The target was a 3'-5' exoribonuclease from Escherichia coli, an enzyme that trims RNA from its 3' end. The site was a group of helices and an intervening loop, with nonpolar and charged side chains exposed.

Target sequence: MNDLMIDTETTGTSHHSGIISFAAAFFNPDTGDKGDSIYLRLDWVSATRNGAVIDPETFCFWLEQSTETRLEAVRKDECVSERDGTYALINFIEQHADIRRVRVWAKSPVFDCSLIRDMCDRSIGVNASAEMLWPFWNERDVRTVEGLATHLGIPLPYTRKDVTHHALNDVMGQIRNVTTVFAALRGVTEV

Starting minibinder, 64 residues: MSRRRRRREDLEAIEELEEAIEEADEDDEEEVIDLAIRLVRRRAGNEATSQLLIYLFLLYMLNN

Predicted complex (target, then binder):
């Protein structure tokens, strides 16, 4: 498999926001097969010390969630530093693919991938993301593919729920949506 | 005058959270959370104050 879907939960909508958690899963868009996945929660204190921005309304939103959802976001005893989380993602990718060739999908890469790159640079070093992560031209946008579905009348099986804030669930739903569009377009070309 | 009132309100918000954290026991966590939400929202227009309130609360969660 050479396609990786990612999703992040964040401390705001800024390109300097902290990452609360991230998930990634390998998949094959041509078959719909899913590969291995990773999910990690990151320490908000580590992110703040490294200079990430925490939006006040995003902070309050997370704290106002149910106890279960709030514990998922802010519980310190099951999270890792930004540095350890960045290395864990790199190692996970390299176990399954060539990180210099893998296609990385997000909804949208201009947000999720930029935050991961910012975290990498904050926690490891200046230019670390350019040297250690995938090339930016291998990034793919789930929103563009979902937009094609809308224009073509292709129904999508997954819609993100506002009250469910678990990055791995969103990754799996985004994979289902992308693979649904690929299957529909393959049917058109096979006629 | 408006600036002096806002600065006083900022200091009062920080002090209120610090006192609540200092006095909190294991049963007070939800009350500290509710207070942090109110204070952060009230002072959201002041970036320095809201970031400090957020940081103080996160340190509280780290130590508990």
């Amino acid at each position: 498999m050479n396609d990786l879907m990612i999703d992040t939960e964040t401390t705001g909508t800024s390109h300097h926001s902290g990452i609360i958690s991230f998930a990634a899963a390998f998949f094959n868009p041509d078959t719909g097969d899913k590969g291995d996945s990773i999910y990690l929660r990151l320490d908000w204190v580590s992110a703040t010390r490294n200079g990430a921005v925490i939006d006040p309304e995003t902070f309050c939103f997370w704290l106002e969630q149910s106890t279960e959802t709030r514990l998922e976001a802010v519980r310190k005893d099951e999270c890792v530093s930004e540095r350890d989380g960045t290395y864990a993602l790199i190692n996970f990718i390299e176990q399954h693919a060539d990180i210099r060739r893998v296609r990385v999908w997000a909804k949208s890469p201009v947000f999720d991938c930029s935050l991961i790159r910012d975290m990498c640079d904050r926690s490891i070093g200046v230019n670390a993301s350019a040297e250690m992560l995938w090339p930016f031209w291998n990034e793919r946008d789930v929103r563009t593919v979902e937009g094609l579905a809308t224009h073509l009348g292709i129904p999508l099986p997954y819609t993100r729920k506002d009250v469910t804030h678990h990055a791995l669930n969103d990754v799996m739903g985004q994979i289902r949506n992308v693979t649904t569009v690929f299957a529909a377009l393959r049917g058109v070309t096979e006629v | 005058m408006s600036r002096r009132r806002r600065r006083r309100e900022d200091l009062e918000a920080i002090e209120e959270l610090e006192e609540a954290i200092e006095e909190a026991d294991e049963d007070d966590e939800e009350e500290v959370i509710d207070l942090a939400i109110r204070l952060v929202r009230r002072r959201a227009g002041n970036e320095a104050t809201s970031q400090l309130l957020i940081y103080l609360f996160l340190l509280y969660m780290l130590n508990n």

All structures and binding effects described here were predicted by computer, not measured in experiments.

Initially, the binder's second helix laid I33, I37 and V40 across target P56, F59, C60 and L63, while its third helix reached target W44, V45, T48, I54 and F59. Each design was built from and compared with the best so far, called the parent sequence. Swaps were retained only where stated.

## Design 1: F57P and L62V

Combining F57P and L62V made the modelled interaction much weaker. In the third helix, binder F57 had rested on target F59 and L63, and binder L62 on target V45 and K76. The variant could not be placed reliably. Proline may have disrupted the helix, but the two effects were not separated.

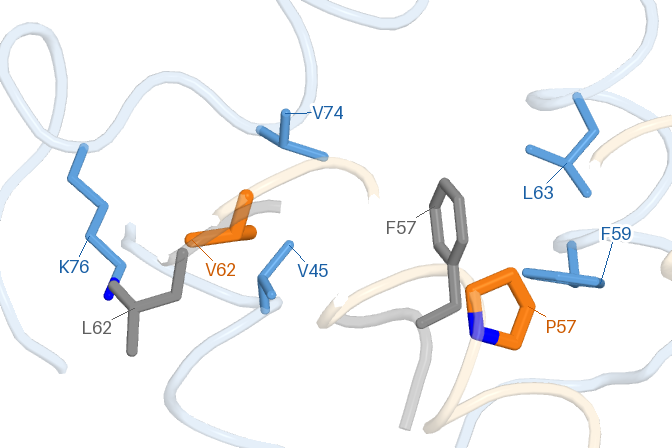
F57P and L62V near target V45, F59, L63 and K76, with old side chains gray, new ones orange and target residues blue. Each close-up shows one of several predicted models, with close polar atoms joined by dashes; the discussion ignores those that don't recur across predictions.

## Design 2: I54M

I54M left the modelled interaction essentially unchanged. Methionine preserved this third-helix position's contacts with target I54 and F59 and added P56, suggesting room for a longer nonpolar side chain but little benefit from one.

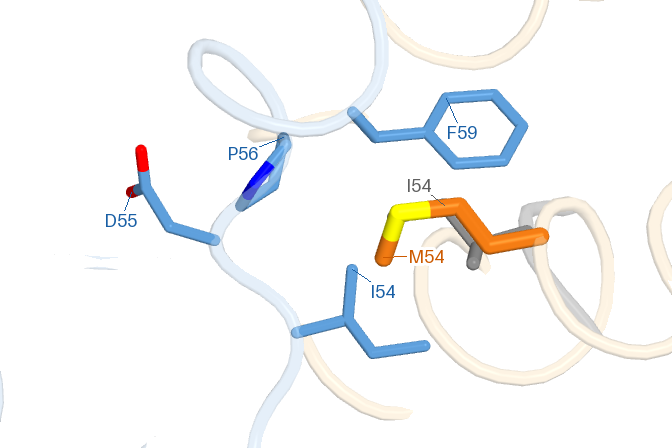
Binder I54M beside target I54, P56 and F59.

## Design 3: L58Y

With L58Y, the modelled interaction became far weaker. The third-helix leucine had lain against target W44, whereas the tyrosine variant had no dependable binding arrangement. A rigid ring with a polar tip may not have fitted the available space.

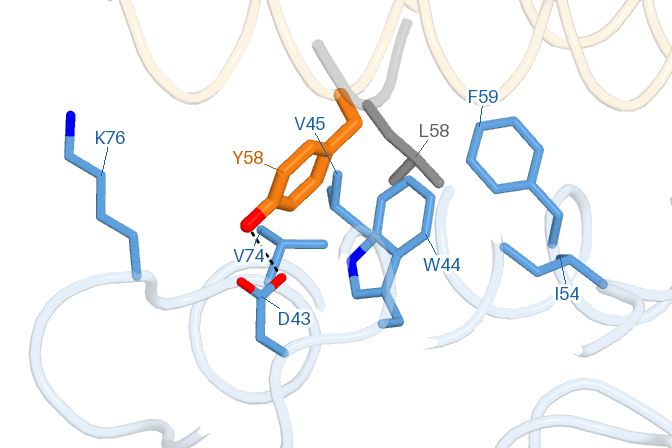
L58Y among target W44, V45, I54 and F59.

## Design 4: M61E

M61E weakened the modelled interaction. Late in the third helix, methionine had grazed target V74, and glutamate only brushed target L71. Binder R41 also lost its salt bridge to target E57, and binder Y55 left target T48. Placing a charge among nonpolar neighbors was probably unfavorable.

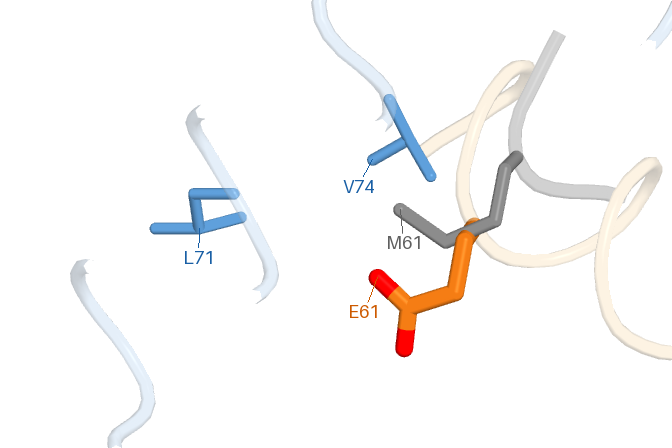
M61E near target L71 and V74.

## Design 5: F57L and L62F

Together, F57L and L62F made little difference to the modelled interaction. Binder L57 kept target F59 but lost L63, while binder F62 spread beyond target V45 and K76 to D43, V74 and C79. A loss and a gain may have cancelled, or both swaps may have been neutral.

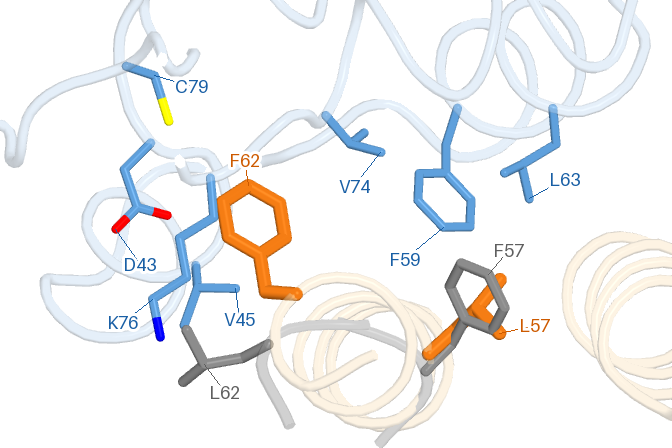
F57L and L62F with target V45, F59, L63, V74 and K76.

## Design 6: F57W

The modelled interaction was weaker after F57W. Tryptophan retained phenylalanine's contacts with target F59 and L63 and also reached V74, so the contacts did not explain the decline. The double ring may have fitted awkwardly.

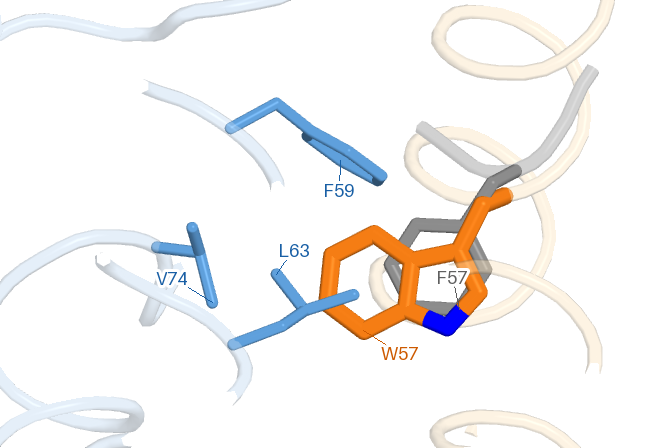
F57W beside target F59, L63 and V74.

## Design 7: F57Y

F57Y strengthened the modelled interaction and entered the parent sequence. Tyrosine stayed against target F59 and L63 and added W62, perhaps extending phenylalanine's reach without tryptophan's bulk. Other shifts may have contributed: binder Q51 and Y55 gained target V53 and R49, respectively, and the salt bridge to target R70 passed from binder E30 to E29.

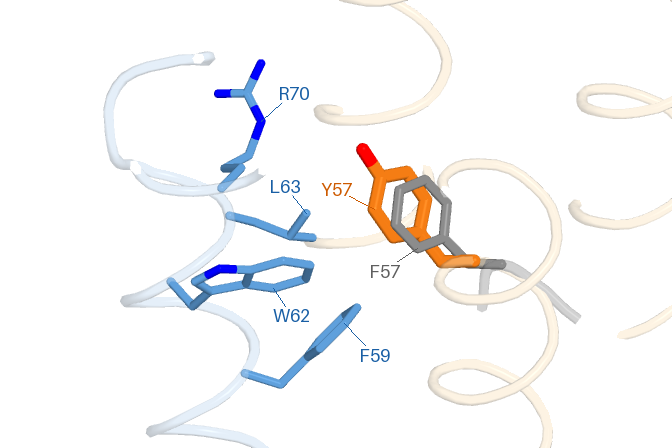
F57Y with target F59, W62, L63 and R70.

## Design 8: L62Y

After L62Y, the modelled interaction remained about as strong. Leucine had touched only target V45, while tyrosine added D43, K76 and a hydrogen bond to the W44 backbone. Losses elsewhere, at target R49, V53 and R70, may have offset these additions.

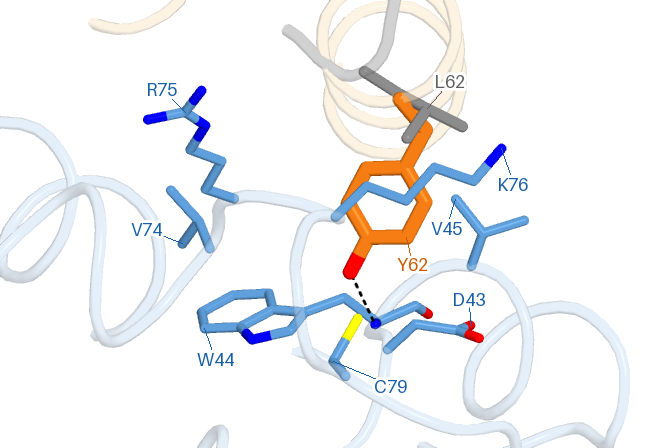
L62Y near target D43, W44, V45 and K76.

## Design 9: I33Y and E47W

Pairing I33Y with E47W gave a much weaker modelled interaction. In the second helix, tyrosine met target L63 as isoleucine had, but the salt bridge from binder E29 to target R70 disappeared. Early in the third helix, glutamate had skimmed target V53, whereas tryptophan covered V53, D55 and P56. Crowding at binder position 33 was plausible, although neither swap was tested alone.

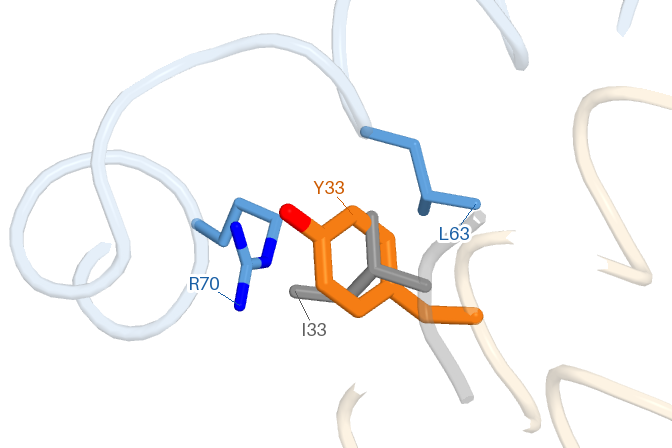
I33Y beside target L63 and R70.

## Design 10: M61F

The modelled interaction grew stronger with M61F, which was carried forward alongside F57Y. In the parent sequence, methionine had contacted target W62, R70 and L71; phenylalanine contacted W62, L71 and V74. An aromatic ring probably suited this nonpolar patch, consistent with glutamate's poorer showing.

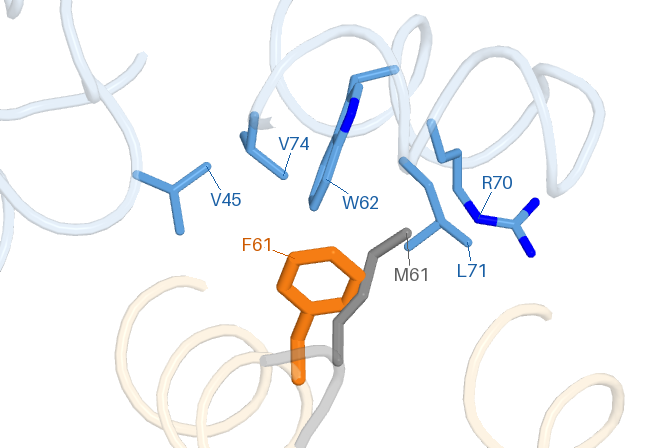
M61F among target W62, R70, L71 and V74.

## Design 11: I33W

I33W sharply weakened the modelled interaction. Tryptophan kept isoleucine's contact with target L63 and added a hydrogen bond to its backbone, but binder L58 lost target T48. These small changes did not account for so large a decline, though the bulky ring may have disturbed how the helices sat.

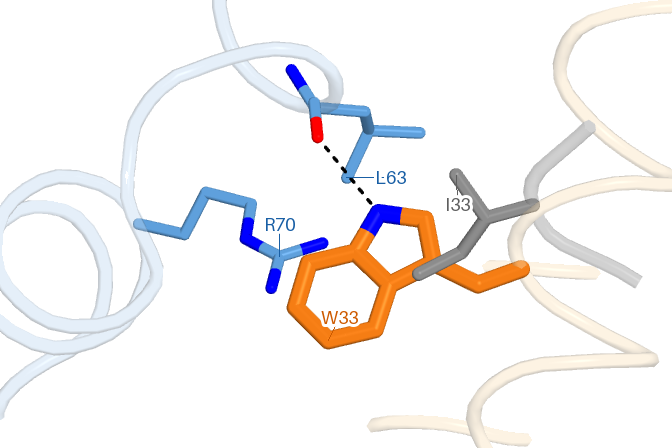
I33W near target L63 and R70.

## Design 12: L58R

A far weaker modelled interaction followed L58R. Leucine had by now settled among target V45, T48, F59 and W62, and the arginine variant yielded no reliable complex. Taken with L58Y, this suggested a largely nonpolar pocket intolerant of larger, more polar side chains.

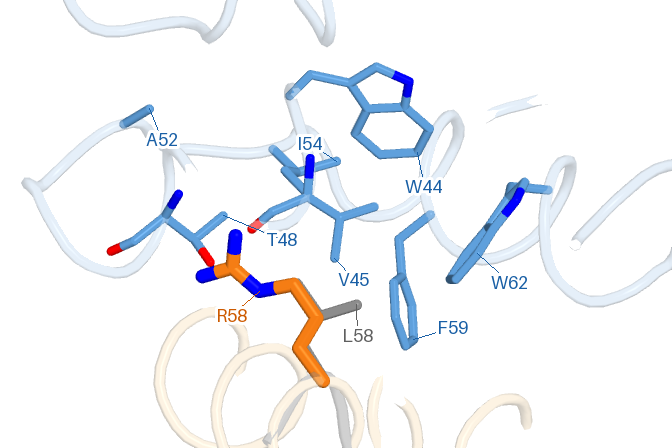
L58R, overlaid on the parent sequence's pose, among target V45, T48, F59 and W62.

## Design 13: Y55Q

The modelled interaction held steady with Y55Q. In the third helix, tyrosine's marginal contact with target T48 gave way to a hydrogen bond from glutamine to that residue's backbone. Such a bond may merely have replaced one with water.

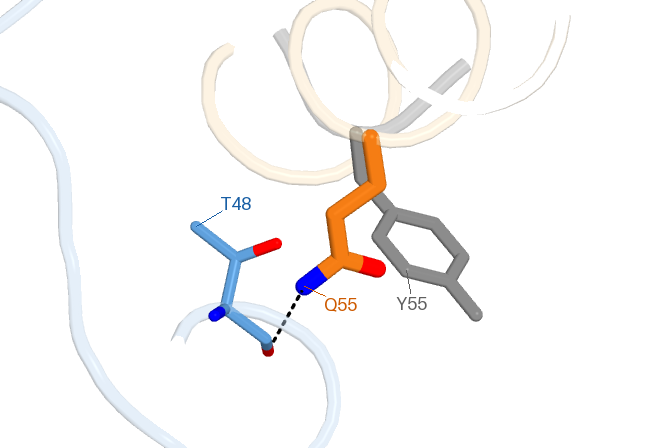
Y55Q beside target T48.

## Design 14: I54V and L62H

When I54V accompanied L62H, the modelled interaction became much weaker. Valine retained target I54 and F59, while histidine kept target V45 and added K76, including a backbone hydrogen bond. Surrounding contacts shifted in both directions, with binder A44, Q51 and Y57 losing target P56, V53 and W62, respectively. Reduced nonpolar packing at either swapped position could have contributed, but the cause remained unresolved.

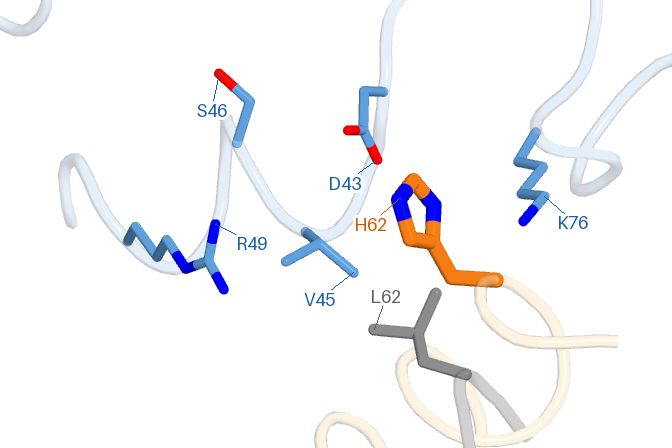
L62H near target V45, R49 and K76.

## Design 15: E47F and L59E

E47F with L59E produced a stronger modelled interaction, and both swaps were kept. Binder E47 had lacked a steady partner, whereas phenylalanine lay against target V53. Further along the third helix, L59 had hardly reached target R49, but glutamate formed a salt bridge with it. Binder Y55 also gained a hydrogen bond to the target A52 backbone, although binder Y57 lost target W62. Both swaps matched their partners chemically, but their contributions were not isolated.

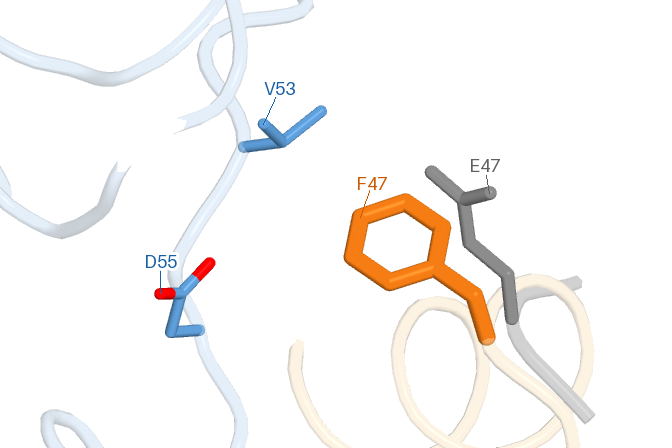
E47F beside target V53 and D55.

## The resulting interface

Design 15 was the best overall. It carried E47F, F57Y, L59E and M61F, and its modelled interaction was far stronger than that of the starting binder, with a confidently predicted interface.

Final sequence: MSRRRRRREDLEAIEELEEAIEEADEDDEEEVIDLAIRLVRRRAGNFATSQLLIYLYLEYFLNN

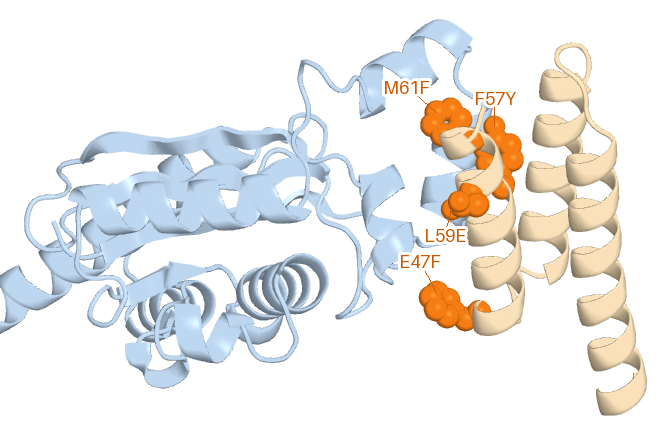
The whole final complex, with the target pale blue, the binder pale orange and side chains changed from the start as orange spheres.

The predictions favored a nonpolar core over target F59, W62 and L63. On the binder's third helix, this meant leucine at 58, isoleucine or methionine at 54, tyrosine at 57, and phenylalanine at 61 facing target L71 and V74. The second helix supplied aliphatic I33, I37 and V40. At the edges, the favored binder combined F47 against target V53 with E59 opposite target R49. Binder E30 and R41 paired with target R70 and E64, and binder Q51 and Y55 hydrogen-bonded to the target loop's backbone. Binder position 55 tolerated glutamine, and 62 tyrosine, without predicted gain.

The predictions argued against giving the binder tyrosine or arginine at 58, tryptophan at 33 or 57, or glutamate at 61. They also disfavored three pairs: F57P with L62V, I33Y with E47W, and I54V with L62H. Overall, they favored side chains matched in size and polarity to the local target surface over those that simply made more contacts.